# Reshaping an antibody Fv against ribosome-binding factor A

The target was ribosome-binding factor A from Chloroflexota: MTNRRLEKVNVNIQRILGTLINMKNQGEVLSPIVSVTEVKISPDFAIAKIFVSIMGDENSVKLCLDSLKNNSKVFRKELSENIYLKKVPKLIFLLDDTLDKVEKMNKLFENLEIPQK

The starting Fv, numbered sequentially along each chain: VH: DVQLQESGPSLVKPSQTLSLTCSVTGDGILIANISWIRKFPGNRLEYMGYVLRKGKKNYNPSLKSRISITRDTSKNQYYLDLNSVTTEDTATYYCANLYLIYWGQGTLVTVSA VL: DIVLTQSPATLSVTPGNSVSLSCRASQSVRRNLHWYQQKSHESPRLLIKYASLRDSGIPSRFRGRGRGTRFRLSINSVETEDFGMYFCQQSKSLPYTFGGGTKLEIK

Computed backbone of the complex, before any changes:
Amino acid sequence: MTNRRLEKVNVNIQRILGTLINMKNQGEVLSPIVSVTEVKISPDFAIAKIFVSIMGDENSVKLCLDSLKNNSKVFRKELSENIYLKKVPKLIFLLDDTLDKVEKMNKLFENLEIPQK
Amino acid sequence: DVQLQESGPSLVKPSQTLSLTCSVTGDGILIANISWIRKFPGNRLEYMGYVLRKGKKNYNPSLKSRISITRDTSKNQYYLDLNSVTTEDTATYYCANLYLIYWGQGTLVTVSA
Amino acid sequence: DIVLTQSPATLSVTPGNSVSLSCRASQSVRRNLHWYQQKSHESPRLLIKYASLRDSGIPSRFRGRGRGTRFRLSINSVETEDFGMYFCQQSKSLPYTFGGGTKLEIK
């Protein structure tokens, strides 16, 4: 498997898993929005690191991340039902706080009045 | 990368069955759940139904018993059959994954005498 | 079926200006509202999922917001490649449904 093919697998898992995680959260008013920002699958497909950005206060982020980790087998099963892979990896959820900082900045600008041009 | 491609006749006569194939390809990853969508003249989109990896299906009630969505997993091909077509079935037909993330290019099917 | 009503039907804009497109649902779809772009002779392209999450590779000038029955897609500083059709789509209930579209065209 070439590095290019691995990156294509990473991007596609990112898109699909991002949808699957947010399906589980739909209908929950207080549930944080979760973005899958990056996927790094091992060349043998044994594990995949799933980097997530979670919008919320520090406590909500911690609780959501713990929930993702505690439900990793459920997400692995759901992934296997939606795609064909050589091997369906074990999912390791990790926090990516870079996108969260950008999204917090964007929310501040959304609350400001934007001049007409 | 993940690709979907529709194929089939571009012209079908009224009362016949419209039959299309969706071929799924990919580099190390393939989509397992397929939806069919159509776009009518005038830009109205209609979700037609899906078939899941394990064979479960769901059809838009508006199409009732006219529609059949099937698959051949050994060929990574998925099929749409729409029976008893009329000119109102003229549309561009797309296959997509279950969550409408990946779309084929679409194929225009004209129903006319 | 859940009906999605998009407005306006056509929106004319000079490149560089900003626009906002509306989608109203006949009943709550919570956050299960997605936005697609479709240019001439192309298939629909997912822009925004779950009301506010940009799909991979979508420029930051595209922003979505809303929940329940009212949703908006904003495009800041419209570029020439942004002209085309925009559709909202709900995934709360089967059958999934689409809005009638907004045509974004050059002024």

Every structure and every conclusion about binding here comes from computational prediction, not measurement.

## Heavy-chain I101E and light-chain R31Y

With heavy-chain I101E and light-chain R31Y, the binder likely ranked far below the starting design, our first working design. Heavy-chain I101, in CDR-H3, had rested against the target's R15, and light-chain R31, in CDR-L1, against its I33. The variant could not be placed reliably. Glutamate beside arginine may sound attractive, but it might have cost a useful nonpolar contact, or the tyrosine might have fitted poorly.

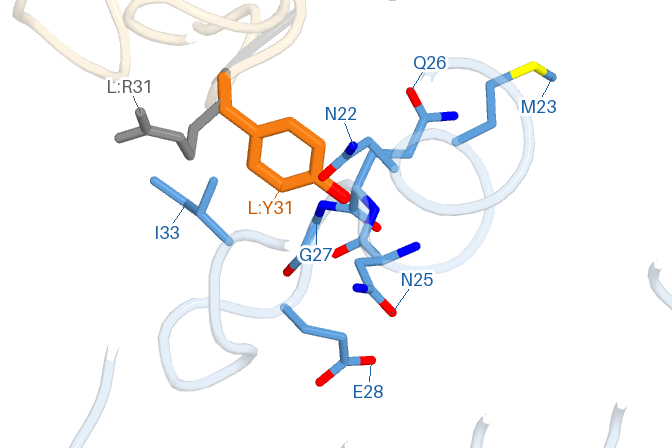
Light-chain R31Y, laid onto the earlier pose near the target's Q26, G27 and I33, with the old side chain gray, the new one orange and target residues blue. These views use one predicted model apiece and draw its polar contacts as dashes; the text counts only contacts that most of the models share.

## Heavy-chain A32G

The binder was altered by heavy-chain A32G, and its predicted grip loosened sharply. This CDR-H1 alanine had made a backbone-to-backbone hydrogen bond with the target's N82 and nestled against N82, I83 and Y84. With glycine, no dependable pose emerged. Why should one methyl group matter? Glycine can make the same backbone bond, so we might infer that the methyl filled space or steadied the loop.

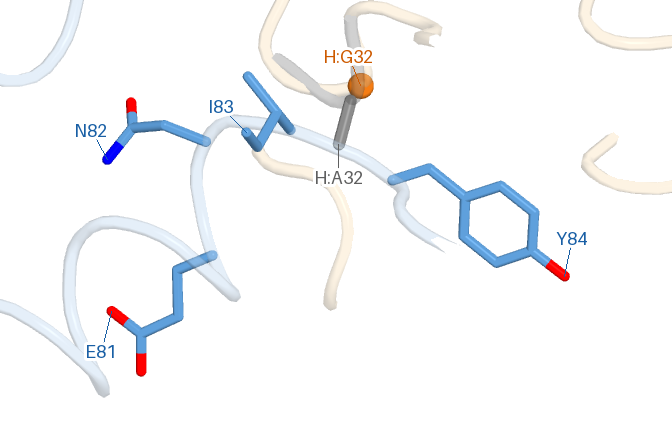
Heavy-chain A32G beside the target's E81, N82, I83 and Y84.

## Heavy-chain Y102R with light-chain K49R and Y50L

After heavy-chain Y102R and light-chain K49R and Y50L, the predicted affinity was much lower, and the pose became uncertain. Heavy-chain Y102 had hydrogen-bonded to the target's N12 and lain against R15 and I16. Light-chain Y50 had covered the target's T19, N22 and M23, while the framework K49 only grazed R15 and T19. Two rings left this helix at once, and an arginine arrived near the target's positive R15. Any of these could have hurt.

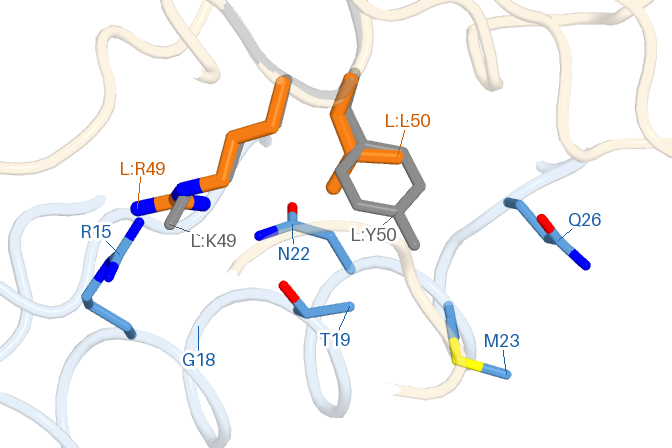
Light-chain Y50L and K49R, laid onto the earlier pose near the target's R15, T19, N22 and M23.

## Light-chain Y50F

In the light-chain Y50F variant, the binder's predicted hold was stronger, and this became the working design. The CDR-L2 phenylalanine met the same target residues as the tyrosine: T19, N22 and M23. So the contacts alone did not explain the gain. Plausibly the ring did the work, and the hydroxyl, with no hydrogen bond to the target, was better left off.

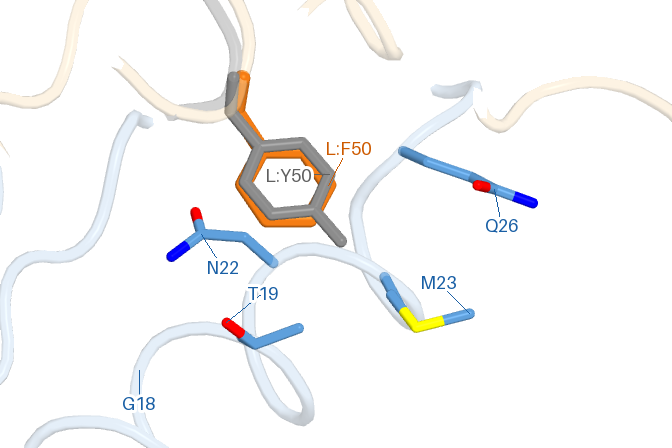
Light-chain Y50F beside the target's T19, N22 and M23.

## Heavy-chain I29G

With heavy-chain I29G, the binder likely ranked far below the working design. The CDR-H1 isoleucine had reached into a largely hydrophobic patch formed by the target's V9, N12, I83 and L85. Glycine left no side chain to fill it, and the binding position became unclear. In this particular background, the interface apparently could not spare that contact.

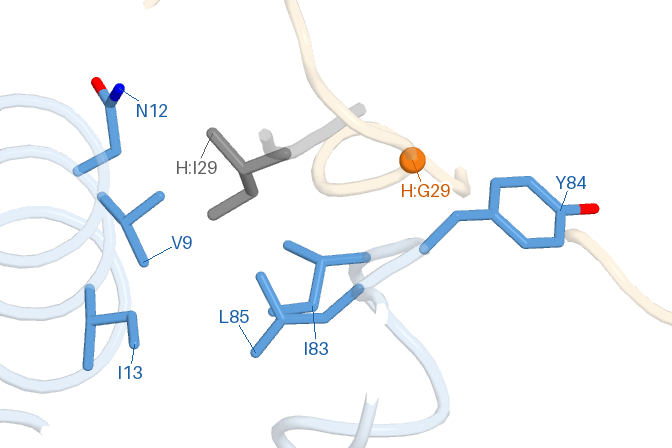
Heavy-chain I29G, laid onto the earlier pose near the target's V9, N12, I83 and L85.

## Heavy-chain Y99W and Y102S with light-chain S52R

The binder was altered by heavy-chain Y99W and Y102S and light-chain S52R, and its modelled grip became much looser. At heavy-chain 99, in CDR-H3, tryptophan kept tyrosine's contacts with the target's T19, L20 and M23 and added I16 and N82. Light-chain R52 leaned on the target's I33, which serine had only brushed.

But heavy-chain S102 merely skimmed the target's R15, giving up tyrosine's contact with I16 and hydrogen bond to N12. Heavy-chain D1 also lost its bond to N12, while gaining contact with the target's K8. Those losses may have outweighed the additions, though no replacement was isolated.

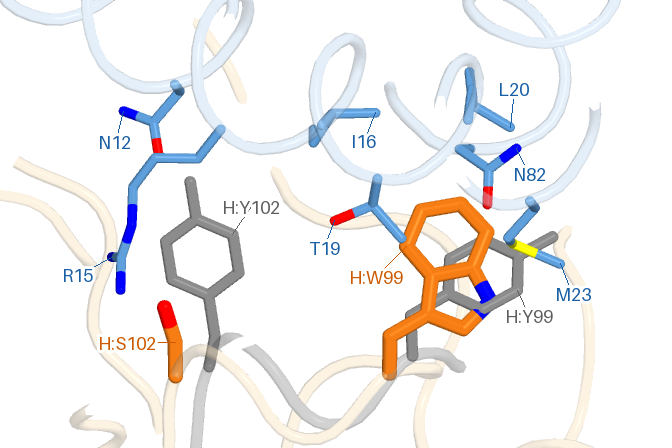
Heavy-chain Y99W and Y102S near the target's N12, R15, I16, T19, L20 and M23.

## Heavy-chain R53L

After heavy-chain R53L, the computed affinity was far lower. This CDR-H2 arginine had hydrogen-bonded to the backbone of the target's S80 and I83 and lain against E81 and Y84. The leucine variant found no trustworthy pose, perhaps because a nonpolar side chain has no hydrogen bonds to offer exposed backbone carbonyls.

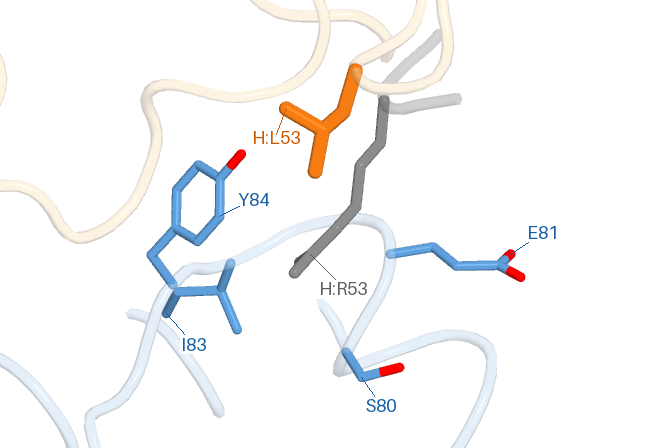
Heavy-chain R53L beside the target's S80, E81, I83 and Y84.

## Heavy-chain L98V and Y99D with light-chain L53F

In the variant with heavy-chain L98V and Y99D and light-chain L53F, the predicted hold was much weaker, with no settled pose. Heavy-chain L98 had only brushed the target's N82, and light-chain L53 had rested on its I33. My suspect would be the aspartate, which put a short, charged group where a ring had covered the target's T19, L20 and M23. The other replacements could also have contributed.

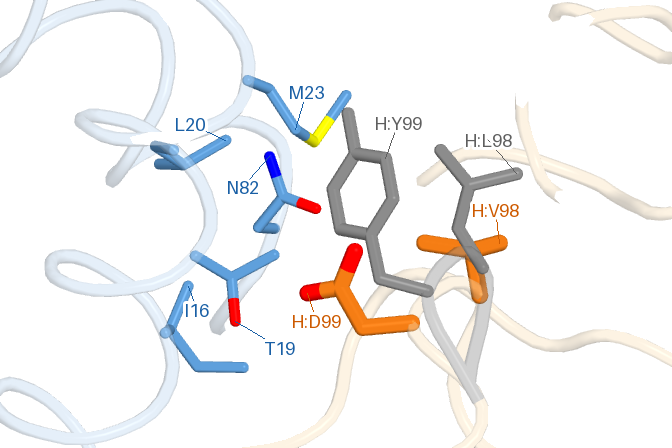
Heavy-chain Y99D and L98V near the target's T19, L20, M23 and N82.

## Heavy-chain N33P and Y99R

With heavy-chain N33P and Y99R, the binder likely ranked well below the working design and could not be positioned with confidence. Heavy-chain N33, in CDR-H1, had hydrogen-bonded to the target's N82 and the backbone of E81. Proline lacks that amide and constrains a loop. Arginine, meanwhile, brought charge to the largely nonpolar surface around the target's L20 and M23. Either could account for the result.

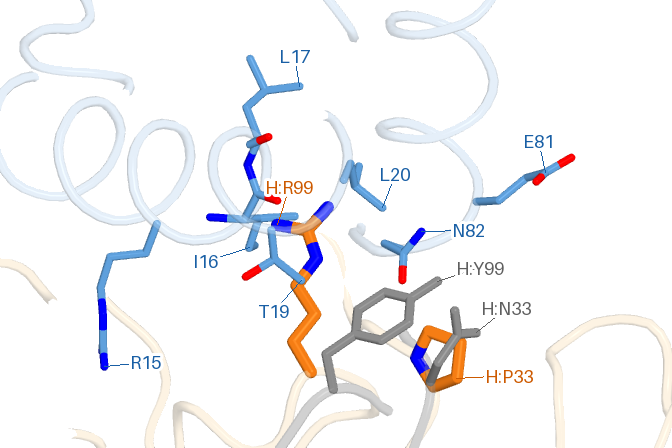
Heavy-chain Y99R and N33P, laid onto the earlier pose near the target's T19, L20, E81 and N82.

## Light-chain S93R

The binder was altered by light-chain S93R, and its predicted grip stayed about as it was. Neither serine nor arginine at this CDR-L3 position made lasting contact with the target, so the added charge presumably had nothing to act on. The working design kept its serine.

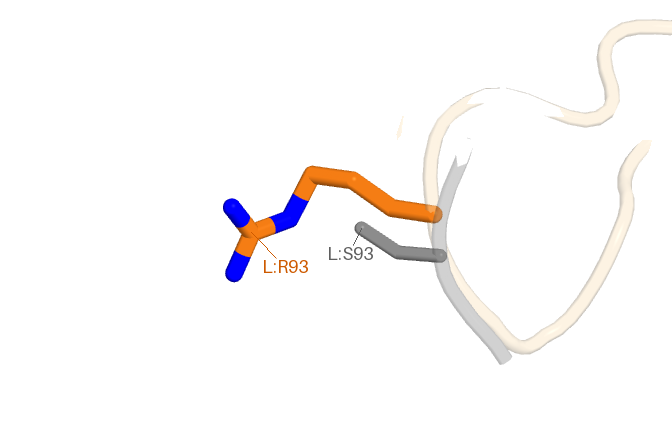
Light-chain S93R, with no target residue close enough to be drawn.

## Heavy-chain I29V, L30K and Y102L

After heavy-chain I29V, L30K and Y102L, the expected affinity was much lower, and no reliable pose remained. Valine shortened the side chain facing the target's V9, I83 and L85. Lysine replaced a leucine that had lain against the target's Y84 and shared a backbone hydrogen bond with it. Leucine at heavy-chain 102 could not supply tyrosine's bond to the target's N12. With all three disturbed, we cannot assign the blame.

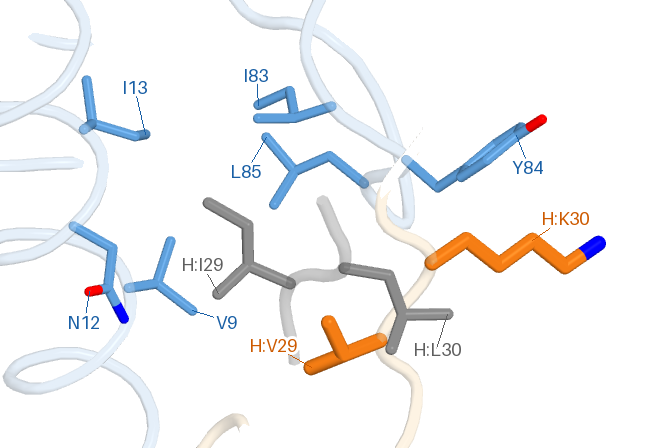
Heavy-chain I29V and L30K, laid onto the earlier pose near the target's V9, I83, Y84 and L85.

## Heavy-chain R53F

In the heavy-chain R53F variant, the modelled hold was far weaker, and the pose was unresolved. A ring might have stacked on the target's Y84, but like leucine it could not replace arginine's hydrogen bonds to the backbone of S80 and I83. Together, the two variants suggested that this position needed more than nonpolar bulk.

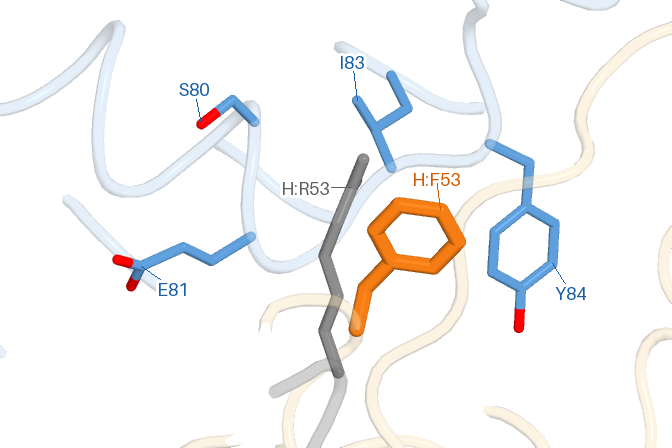
Heavy-chain R53F beside the target's S80, E81, I83 and Y84.

## Light-chain N32L and S52I

With light-chain N32L and S52I, the binder likely ranked above the working design, and both were carried forward. In CDR-L1, leucine gave up asparagine's hydrogen bond to the target's Q26 but stayed against that residue and reached M23. In CDR-L2, isoleucine settled against the target's I33 and M55, where serine had only grazed I33. Light-chain S91 also gained contact with the target's M23. Broader hydrophobic contact probably outweighed the lost bond, though the credit belongs to the pair.

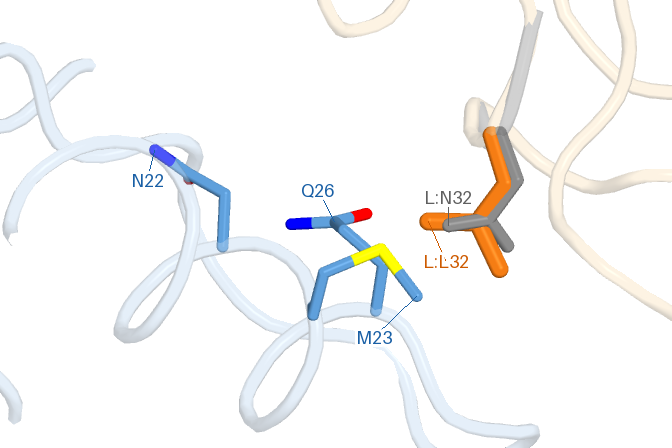
Light-chain N32L near the target's N22, M23 and Q26, with the old binder laid onto the new pose.

## Heavy-chain L30D, I31Y and Y99S

The binder was altered by heavy-chain L30D, I31Y and Y99S, and its predicted grip loosened greatly, leaving the pose in doubt. Aspartate replaced the leucine against the target's Y84. Tyrosine added bulk where isoleucine had lightly touched the target's I16, N82 and Y84. Serine removed the ring over the target's T19, L20 and M23. Lost nonpolar contact and crowding were both possible causes.

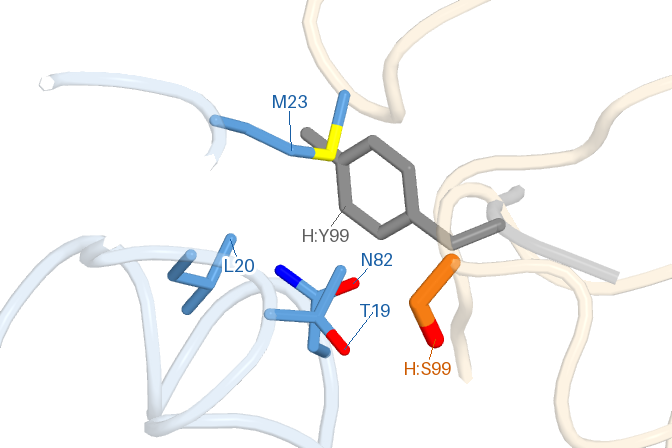
Heavy-chain Y99S near the target's T19, L20, M23 and N82.

## Light-chain R30H

After light-chain R30H, the predicted affinity was about the same. The CDR-L1 arginine had hydrogen-bonded to the backbone of the target's Q26 and rested on G27. Histidine only skimmed that loop, at Q26, G27 and V29, which suggested that the bond was worth little. The working design kept arginine.

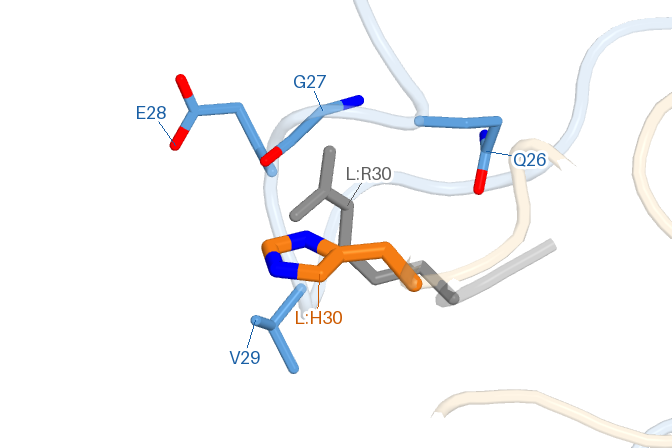
Light-chain R30H beside the target's Q26, G27, E28 and V29.

## Heavy-chain I29G and I101L with light-chain R31L

In the variant with heavy-chain I29G and I101L and light-chain R31L, the predicted hold was stronger, and it became the working design. Heavy-chain L101 stayed against the target's R15, exchanged T19 for I16, and made a backbone hydrogen bond to R15. Light-chain L31 kept the target's I33 and added L112, while light-chain I52 shifted from I33 to the target's L108.

Heavy-chain G29 only grazed the target's I83, Y84 and L85, but its neighbour G28 gained a backbone hydrogen bond to the target's N12. Heavy-chain D1 gained contact with the target's K8, whereas heavy-chain D27 lost its salt bridge to R5 and A32 its contact with I83.

Remember that I29G alone had been very damaging in an earlier background. Here the new leucine contacts may have compensated, or allowed a shifted fit. We cannot say that glycine itself helped.

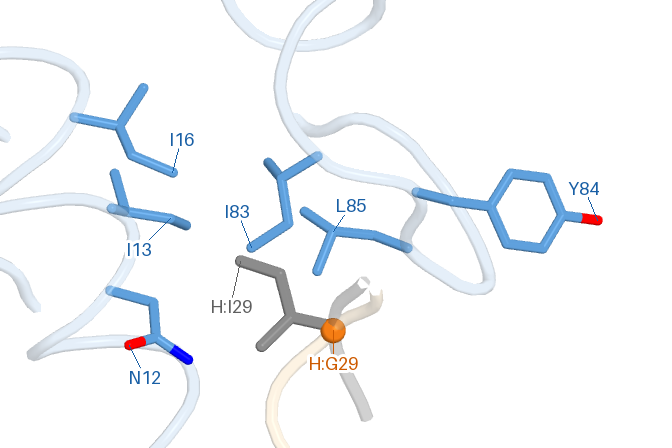
Heavy-chain I29G near the target's N12, I83, Y84 and L85.

## Heavy-chain Y99S

With heavy-chain Y99S, the binder likely ranked far below the working design. Serine kept the target's T19 but lost L20 and M23. Heavy-chain L30 moved from the target's Y84 toward V9, N12 and I83, while heavy-chain G28 lost its bond to N12 and D1 its contact with K8. This time the replacement stood alone, and the distant changes suggested that the ring had helped seat the whole heavy chain.

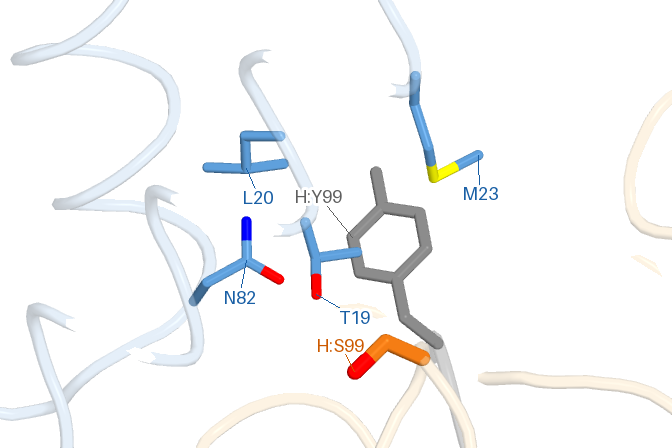
Heavy-chain Y99S beside the target's T19, L20, M23 and N82.

## What this target wants from a binder

The best design carried heavy-chain I29G and I101L and light-chain R31L, N32L, Y50F and S52I. It was predicted to bind far better than the start, with a confidently modelled interface.

Its sequences were: VH: DVQLQESGPSLVKPSQTLSLTCSVTGDGGLIANISWIRKFPGNRLEYMGYVLRKGKKNYNPSLKSRISITRDTSKNQYYLDLNSVTTEDTATYYCANLYLLYWGQGTLVTVSA VL: DIVLTQSPATLSVTPGNSVSLSCRASQSVRLLLHWYQQKSHESPRLLIKFAILRDSGIPSRFRGRGRGTRFRLSINSVETEDFGMYFCQQSKSLPYTFGGGTKLEIK

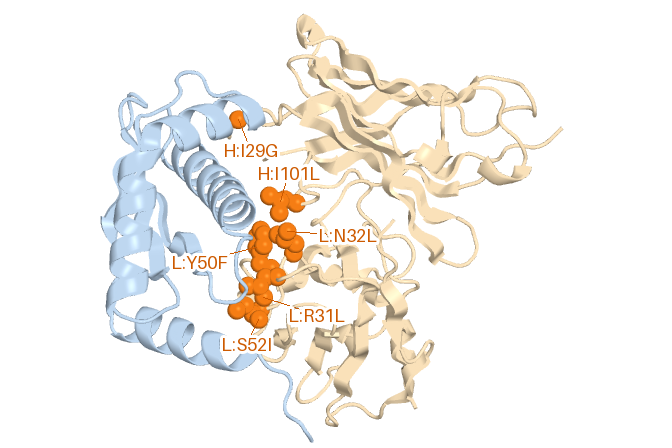
The whole final complex, with the target pale blue, the binder pale orange and the side chains that differ from the start as orange spheres.

Along the target's helix from N12 to M23, the predictions favored aromatic and nonpolar cover: tyrosine at heavy-chain 99, phenylalanine at light-chain 50 and leucine at heavy-chain 101. They also favored keeping heavy-chain Y102, bonded to the target's N12, although it was only ever replaced in combination.

Around the target's E81 to Y84, they favored preserving the hydrogen bonds of heavy-chain L30, A32 and N33, along with alanine's methyl group. Heavy-chain R53 resisted nonpolar replacement, though in the final model it was no longer a clear contact and neighbouring K54 paired with the target's E81.

On the light chain, they favored aliphatic side chains at 31, 32 and 52, introduced in combinations and finally facing the target's Q26, I33, L108 and L112. Light-chain framework residues also met the target's C-terminal stretch, but were never varied. Light-chain 30 and 93 tolerated the replacements tried.

The predictions argued against small or charged residues at heavy-chain 99, glycine at heavy-chain 32, and stripping the side chain from heavy-chain 29 without support elsewhere.